# A nanobody against a Bacillaceae NUDIX domain protein

The binder covers a largely hydrophobic stretch of β-strands, edged by polar loops and helices, on a NUDIX domain-containing protein from Bacillaceae.

Target: MGYCEDIREMIGDSPLIIVRPSVAIINYKEEIFLSQNVDGIWTIPGGTLQLNESVEECITRIVFENIGINIKALKLFGVYSGQELINRVDERYHTVAIGYLCTEYEGEITPESNQGIEAGFFRFNQ

Starting nanobody: QVQLQESGGGLVQAGDSLRLSCAASGRGFIIPAMGWFRQAPGKEREFVAASGLRTRYADSVKGRFTISRNNAKNTVYLQMNSLKPEDTAVYYCVASVVSRDLKLIFGSGERYWGQGTQVTVSS

Computed backbone of the complex, before any changes:
Amino acid sequence: MGYCEDIREMIGDSPLIIVRPSVAIINYKEEIFLSQNVDGIWTIPGGTLQLNESVEECITRIVFENIGINIKALKLFGVYSGQELINRVDERYHTVAIGYLCTEYEGEITPESNQGIEAGFFRFNQ
Amino acid sequence: QVQLQESGGGLVQAGDSLRLSCAASGRGFIIPAMGWFRQAPGKEREFVAASGLRTRYADSVKGRFTISRNNAKNTVYLQMNSLKPEDTAVYYCVASVVSRDLKLIFGSGERYWGQGTQVTVSS
């Protein structure tokens, strides 16, 4: 299916380093876009980097597929790789998170491709 | 970080009502959703209701329980009507939390749990 699943089949339970680009999308009201994952935890959009794409291409693809908007500009914010930044402790994975900011996009934010998972904008600056 | 304080549990008769409250305190985060889970003796913790952008209920409580939330106070309420003995459980408040610190936001969100409040419904 995907790159990480293919590698997992070859290496079993051995640890795997994955790269997870993610983006804080901030609208003109200074609200941040969050969505609920399958574990019920709310976070910013992100996904696992696939072969033959850049981190920016990954973010652009995931945001379009899941949110339906076209990112117009991305600003690198930072790279994070400590275990305290990982959503769940899974000793079979070590995640390198690459965080971006986005304030310029086109389209209506209508997260219709999620499996009944909520998403929307929340006040960020308070 | 985030602390959750439940109140409102107790012992009631079948058919009675109770109202649970849960207040979230702390600084530096967004709370996109709050809700309730319950755990009966010998059973796994199960979803009851959540107030996020939408309100959701377990099938077993629809029509009897109503969740509401005061965002200004970060407080969620569970109005439980027409209580049945099978509603007997420890009820846990839960909050989904996201840091307002951009360095931490790229890591992940978190889910926090209260200590629970006992609800007992006798026949």
């Amino acid at each position: 299916m995907g790159y990480c699943e293919d590698i997992r089949e070859m290496i079993g339970d051995s640890p795997l380093i994955i790269v997870r680009p993610s983006v804080a999308i901030i609208n003109y009201k200074e609200e941040i876009f969050l969505s609920q994952n399958v574990d019920g935890i709310w976070t910013i959009p992100g996904g696992t980097l696939q072969l033959n794409e850049s981190v920016e291409e990954c973010i652009t693809r995931i945001v379009f597929e899941n949110i339906g908007i076209n990112i117009k500009a991305l600003k690198l914010f930072g790279v994070y790789s400590g275990q305290e930044l990982i959503n769940r402790v899974d000793e079979r994975y070590h995640t390198v998170a690459i965080g971006y900011l986005c304030t310029e996009y086109e389209g209506e934010i209508t997260p219709e491709s999620n499996q009944g998972i909520e998403a929307g904008f929340f006040r960020f600056n308070q | 970080q985030v602390q959750l304080q439940e109140s409102g549990g107790g012992l009631v008769q079948a058919g009675d009502s109770l109202r649970l409250s849960c207040a979230a305190s702390g600084r530096g985060f967004i709370i996109p959703a709050m809700g309730w889970f319950r755990q009966a003796p010998g059973k796994e913790r199960e979803f009851v209701a959540a107030s996020g952008l939408r309100t959701r209920y377990a099938d077993s409580v629809k029509g009897r329980f109503t969740i509401s939330r005061n965002n200004a106070k970060n407080t969620v309420y569970l109005q439980m009507n027409s209580l049945k003995p099978e509603d007997t459980a420890v009820y846990y408040c839960v909050a989904s939390v996201v840091s307002r610190d951009l360095k931490l936001i790229f890591g992940s969100g978190e889910r926090y749990w209260g200590q629970g409040t006992q609800v007992t419904v006798s026949s």

Numbering runs sequentially along each chain, without an antibody scheme. At the start, CDR1 lies on the target's Trp42 and Phe122, CDR2 meets its Glu118, and CDR3 reaches across to its Phe77 and Tyr80. All structures and binding changes here are computed predictions, not measurements. Each mutant is compared with the parent, the best design up to that point.

## K103Y

K103Y produces essentially unaltered predicted binding, and the parent stays. In CDR3, Lys103 rests against the target's Phe77, while the tyrosine only grazes Phe77 and Tyr80. The ring finds no close aromatic partner, and the lysine's contact appears dispensable.

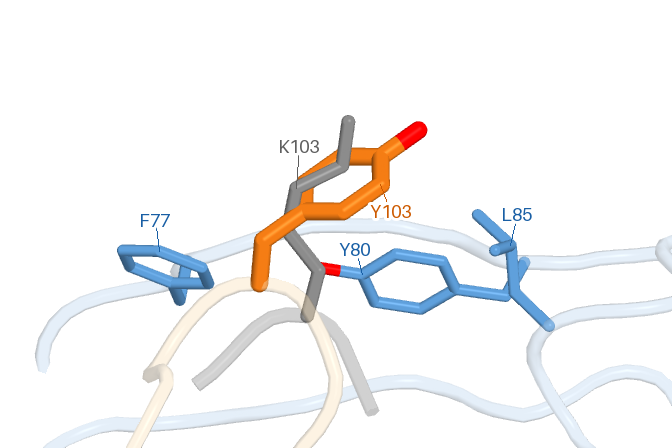
K103Y beside the target's Phe77, Tyr80 and Leu85, with the old side chain gray, the new one orange and target residues blue. In every panel, a dashed line is a polar contact in that particular model; only those that persist from model to model count as bonds in the text.

## R54Y/S108T/G109R

R54Y/S108T/G109R is predicted to bind about as tightly as the parent, which is retained. In CDR2, Tyr54 keeps the arginine's packing and backbone hydrogen bond with the target's Glu118 but cannot form its salt bridge. In CDR3, positions 108 and 109 go from faint contact to nothing steady. The salt bridge seems unnecessary, although the combined swaps could mask opposing effects.

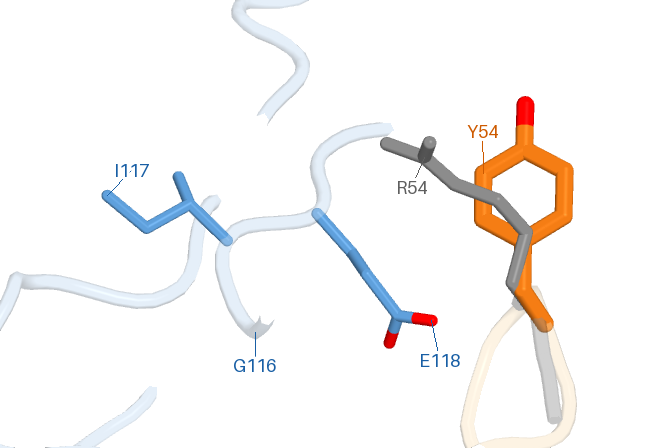
R54Y with the target's Gly116, Ile117 and Glu118.

## G52S/R54T

The modelled binding of G52S/R54T is stronger than the parent's, and both swaps carry forward. Gly52 hardly reaches the target, whereas Ser52 lies against its Trp42 and hydrogen-bonds to its Glu118. Thr54 trades the salt bridge for another hydrogen bond to Glu118, while the binder's Leu53 loses its backbone bond there. Short hydroxyl side chains plausibly suit this carboxylate, but neither swap is tested alone.

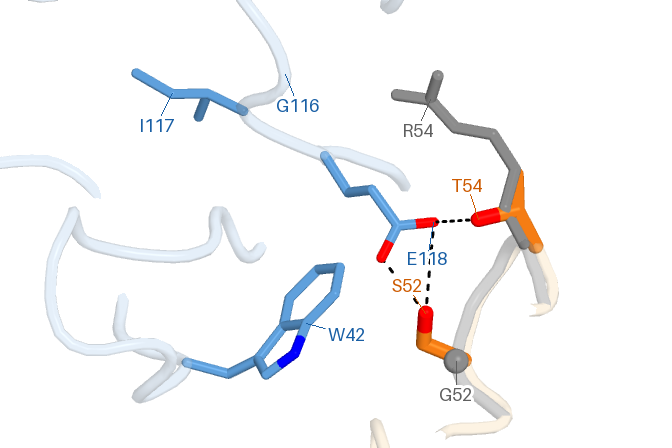
G52S/R54T with the target's Trp42, Gly116, Ile117 and Glu118.

## K103R/G107V

Relative to the parent, K103R/G107V makes the predicted interaction stronger, and this mutant takes over. Lys103 sits against the target's Tyr80 in the parent, and arginine makes only glancing contact. Val107 settles onto the target's Tyr80 and Leu85, where glycine offers almost nothing. Covering that hydrophobic patch is the likelier source of the gain, though the swaps are not separated.

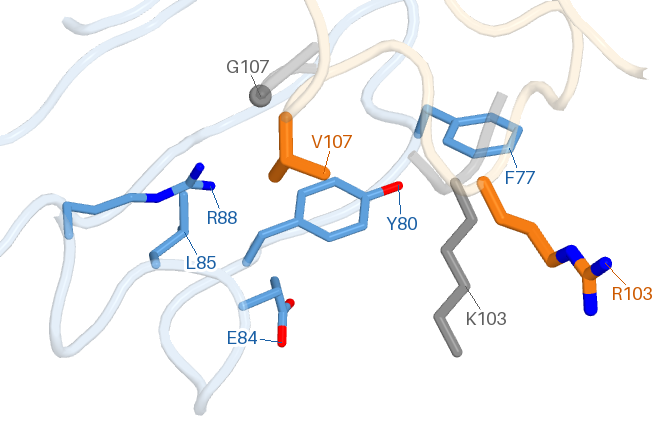
K103R/G107V with the target's Phe77, Tyr80, Glu84, Leu85 and Arg88.

## G109Q/E110W

The prediction for G109Q/E110W is severely impaired binding, so the pair is dropped. Both original CDR3 residues skim the target's Ile41, and Gly109 also brushes its Trp42 and Thr43. The mutant cannot be placed reliably, leaving no contacts to explain the loss. Added bulk or lost glycine flexibility may disturb the loop.

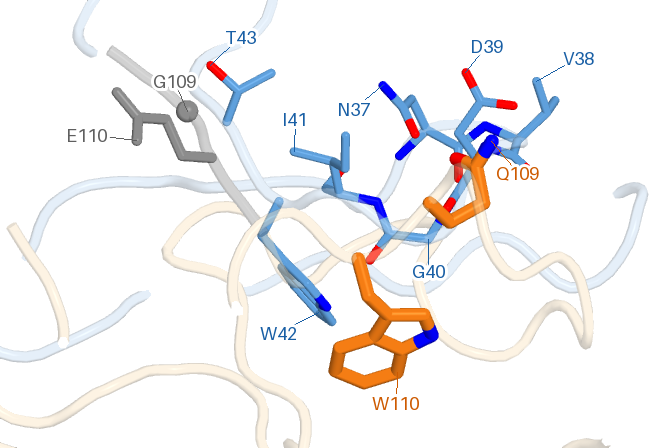
G109Q/E110W laid onto the parent's pose, with the target's Asn37 through Thr43.

## P32V

P32V is computed to destabilize binding and is set aside. Pro32 in CDR1 contacts the target's Leu34, Trp42 and Phe122, and valine keeps only the two aromatics. The binder's Ala33 also loses its packing on Trp42, and Ser96 its hydrogen bond to that residue. Proline's rigid ring probably helps seat the surrounding residues.

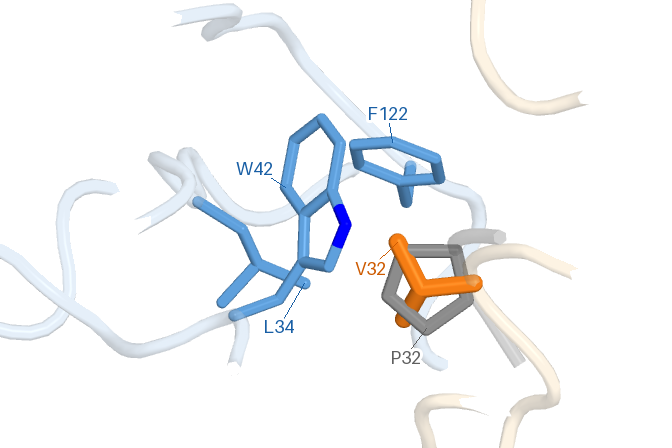
P32V with the target's Leu34, Trp42 and Phe122.

## S96D

S96D produces tighter predicted binding and joins the parent. Like serine, this CDR3 aspartate lies against the target's Trp42 and hydrogen-bonds to its backbone, but it also reaches the target's Ile41. The binder's Arg111 moves its hydrogen bond from the backbone of the target's Asp39 to that of Gly40. A carboxylate is a strong acceptor for a backbone NH, which may contribute alongside the extra packing.

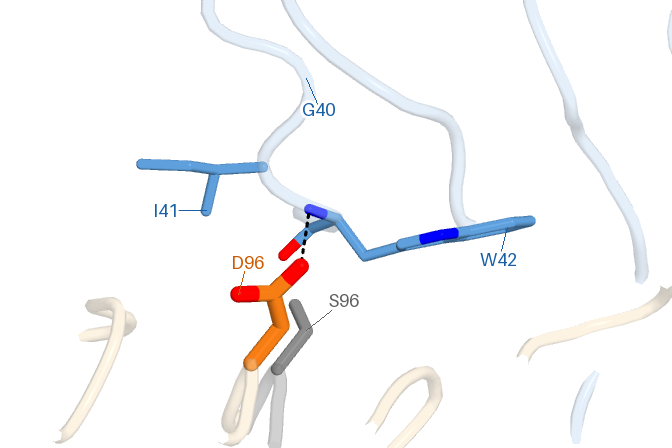
S96D with the target's Gly40, Ile41 and Trp42.

## R103L/V107R

R103L/V107R is modelled as a far looser binder than the parent and is discarded. Leu103 has no lasting contact, where arginine has little. Arg107 gains a salt bridge to the target's Glu84 but gives up valine's packing on Tyr80 and Leu85. Across the interface, the binder's Ala33 and Ser52 slip off the target's Trp42. An exposed ion pair seems a poor exchange for hydrophobic cover, though Leu103 may share the blame.

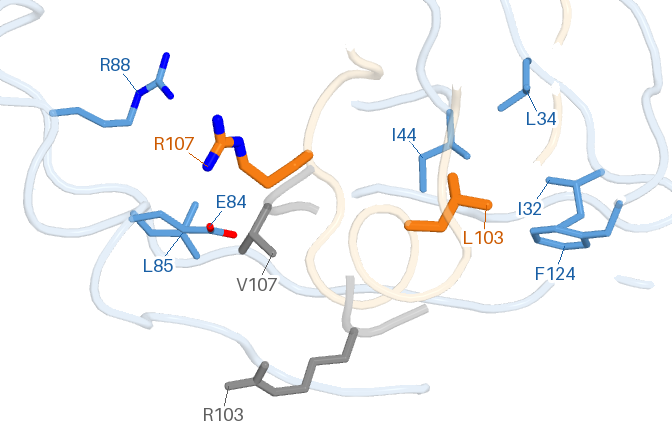
R103L/V107R, with the old binder laid onto the new pose, among target residues including Glu84, Leu85 and Arg88.

## S99L/L102I/F106R

The expected binding of S99L/L102I/F106R is much weaker than the parent's, and no swap is kept. In the parent's CDR3, Ser99 grazes the target's Phe124, and Leu102 lies on its Phe77, Leu101 and Phe124. Phe106 nestles in a pocket that includes the target's Val23, Ala24, Ile44, Phe77 and Tyr80. No dependable complex emerges for the mutant. Putting a charge in that pocket is the leading suspect, but it is not isolated.

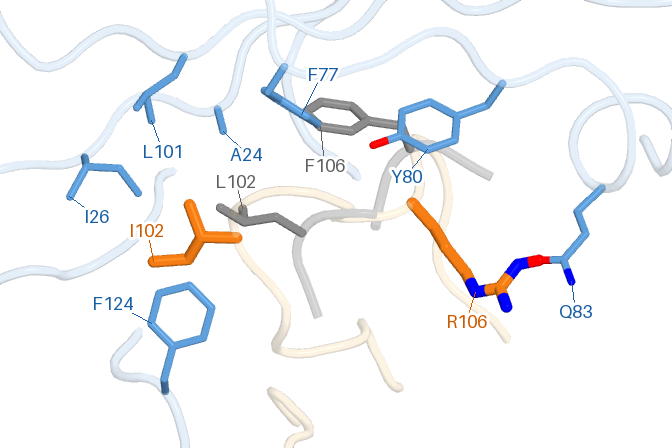
L102I/F106R among target residues including Ala24, Phe77, Tyr80, Leu101 and Phe124.

## L53Y/R100L

L53Y/R100L makes the predicted interaction far weaker, leaving the parent in place. Leu53 in CDR2 rests on the target's Trp42 and Phe122, while Arg100 in CDR3 hydrogen-bonds to the backbone of its Arg123 and Phe124. The mutant's position on the target is uncertain. Leucine's side chain cannot donate those bonds, and tyrosine adds bulk and a hydroxyl at a hydrophobic site, so either could be responsible.

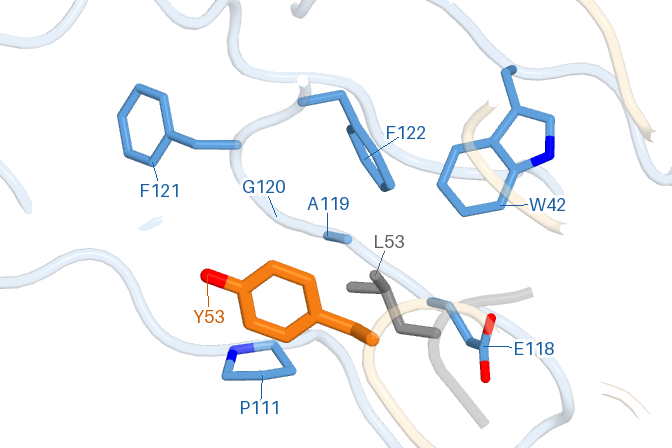
L53Y among target residues including Trp42, Glu118, Gly120 and Phe122.

## T54R/R56Y/E110G

The prediction for T54R/R56Y/E110G is improved binding, and all three swaps carry forward. The restored Arg54 keeps the packing and backbone bond with the target's Glu118, but loses threonine's extra hydrogen bond and forms no salt bridge. Tyr56 lies against Glu118 and hydrogen-bonds to it, where Arg56 is barely in reach. Gly110 gives up a salt bridge that Glu110 makes to the target's Arg88 in the parent. Tyr56 is the visible gain, although a more flexible CDR3 could also help.

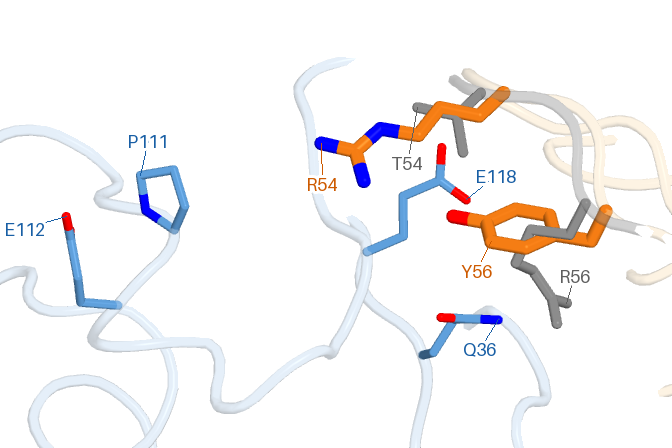
T54R/R56Y with the target's Gln36, Pro111, Glu112 and Glu118.

## P32A/G110D

P32A/G110D is computed to destabilize binding and is not kept. Alanine, like valine earlier, loses proline's contact with the target's Leu34. Asp110 only brushes the target's Ile41 and Arg88, without a salt bridge, and the binder's Ser52 and Arg54 lose hydrogen bonds to Glu118. This fits a shaping role for proline, though the aspartate may contribute.

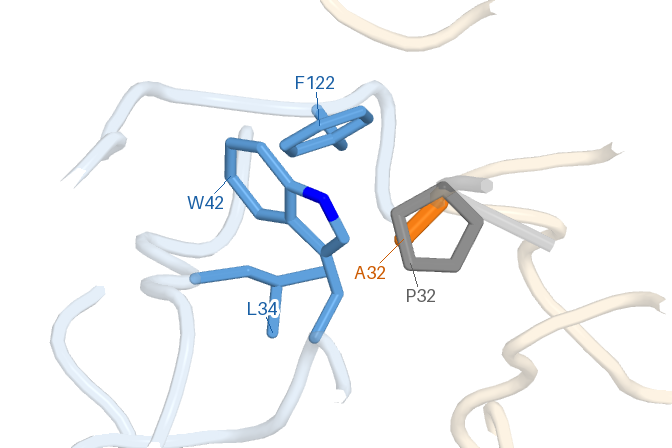
P32A with the target's Leu34, Trp42 and Phe122.

## D96S

Reverting with D96S produces weaker predicted binding, so aspartate stays. Serine retains the hydrogen bond to the target's Trp42 backbone but loses contact with Ile41. The binder's Pro32, Ala33 and Phe106 also each shed a packing contact. Single swaps in both directions now favor aspartate, perhaps because it steadies the wider interface.

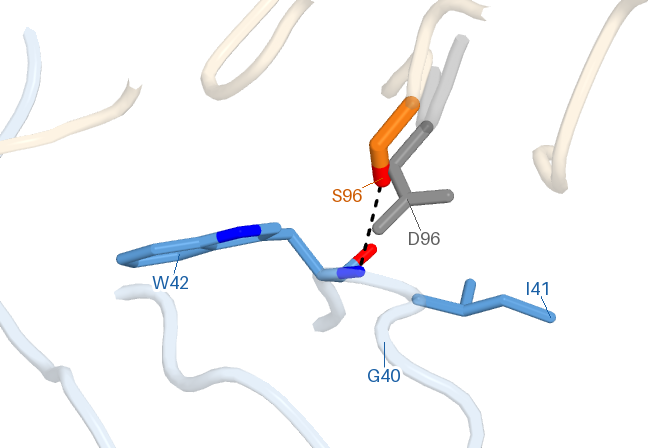
D96S with the target's Gly40, Ile41 and Trp42.

## L102P/R103T/F106H

L102P/R103T/F106H is predicted to bind far more loosely than the parent and is dropped. Leu102 and Phe106 provide much of CDR3's hydrophobic contact around the target's Phe77, while Arg103 is peripheral. The mutant has no trustworthy placement. Proline may distort the loop, and the smaller, more polar histidine probably suits the pocket poorly, but their effects cannot be separated.

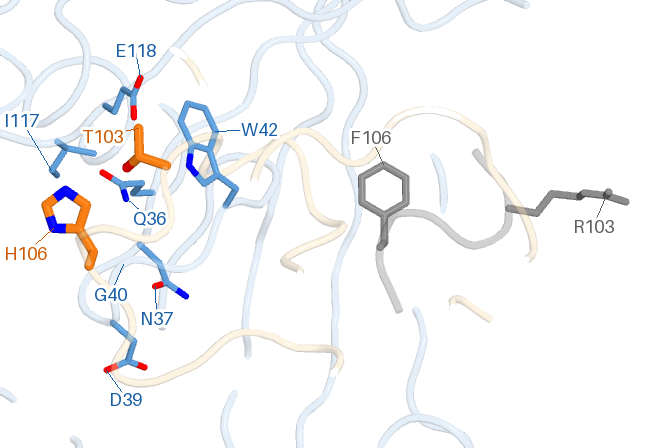
R103T/F106H laid onto the parent's pose, with target residues including Asp39, Trp42 and Glu118.

## A33I/R103W

The modelled binding of A33I/R103W is much weaker than the parent's, and neither swap is retained. Ala33 in CDR1 sits directly against the target's Trp42, whereas Arg103 only skims its Phe77 and Tyr80. The mutant's binding geometry is unresolved. Since position 103 tolerates tyrosine in an earlier parent, crowding by Ile33 is a reasonable guess, though tryptophan is larger still.

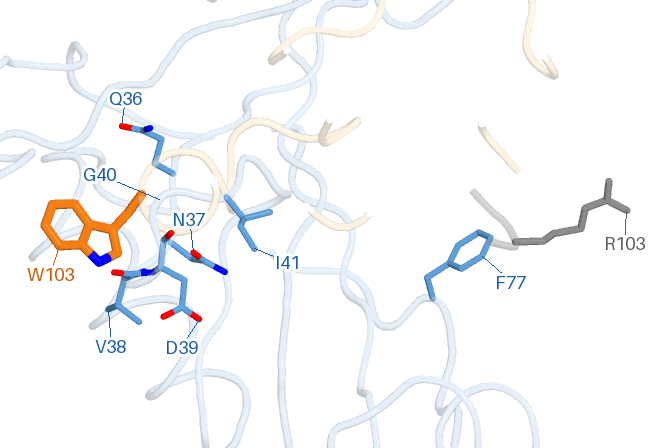
R103W laid onto the parent's pose, with target residues including Asp39, Ile41 and Phe77.

## L53F

L53F makes the predicted interaction neither clearly stronger nor weaker, so leucine stays. Phenylalanine preserves the contacts with the target's Trp42 and Phe122 and the backbone bond to Glu118, adding packing against Glu118 and Gly120 without evident benefit. A ring evidently fits, which points to the hydroxyl or to R100L in the earlier L53Y/R100L loss.

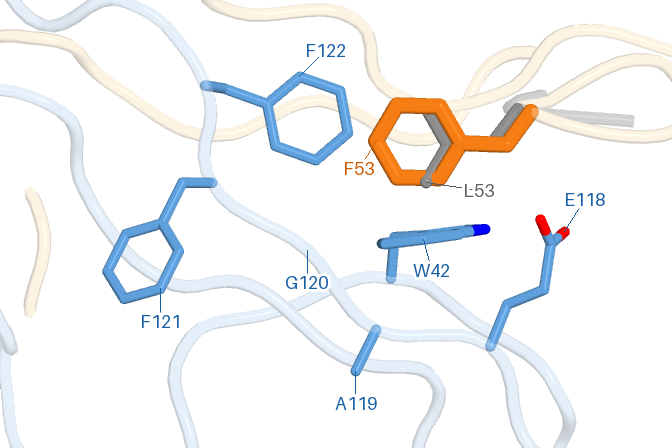
L53F with the target's Trp42 and Glu118 through Phe122.

## What the predictions favor

The best design is the T54R/R56Y/E110G mutant, predicted to bind far better than the starting nanobody. Its net changes are G52S/R56Y/S96D/K103R/G107V/E110G.

Final nanobody: QVQLQESGGGLVQAGDSLRLSCAASGRGFIIPAMGWFRQAPGKEREFVAASSLRTYYADSVKGRFTISRNNAKNTVYLQMNSLKPEDTAVYYCVADVVSRDLRLIFVSGGRYWGQGTQVTVSS

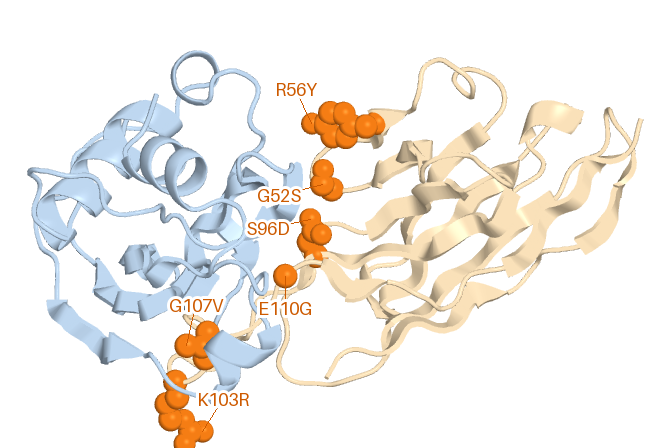
The final complex, with the target pale blue, the binder pale orange and side chains that differ from the start as orange spheres.

The predictions favor close hydrophobic cover of two target regions. Around Trp42 and Phe122, the binder does best with proline at 32, alanine at 33 and leucine or phenylalanine at 53. Around Phe77 and Tyr80, it keeps Leu102, Phe106 in the pocket and Val107 against the target's Leu85.

The favored polar contacts are hydrogen bonds. The binder's Asp96 engages the target's Trp42 backbone, Arg100 engages the backbone of Arg123 and Phe124, and Ser52 and Tyr56 bond to Glu118. Binder positions 54 and 103 appear more permissive. Support is firmest for Pro32 and Asp96, which are tested by single swaps.

The predictions argue against replacing Pro32 or Asp96 and, less directly, against polar residues at 106, loss of Arg100, or added bulk at 33 and the 109–110 pair. Above all, avoid trading hydrophobic packing for a salt bridge: the best design has no salt bridge to the target at all.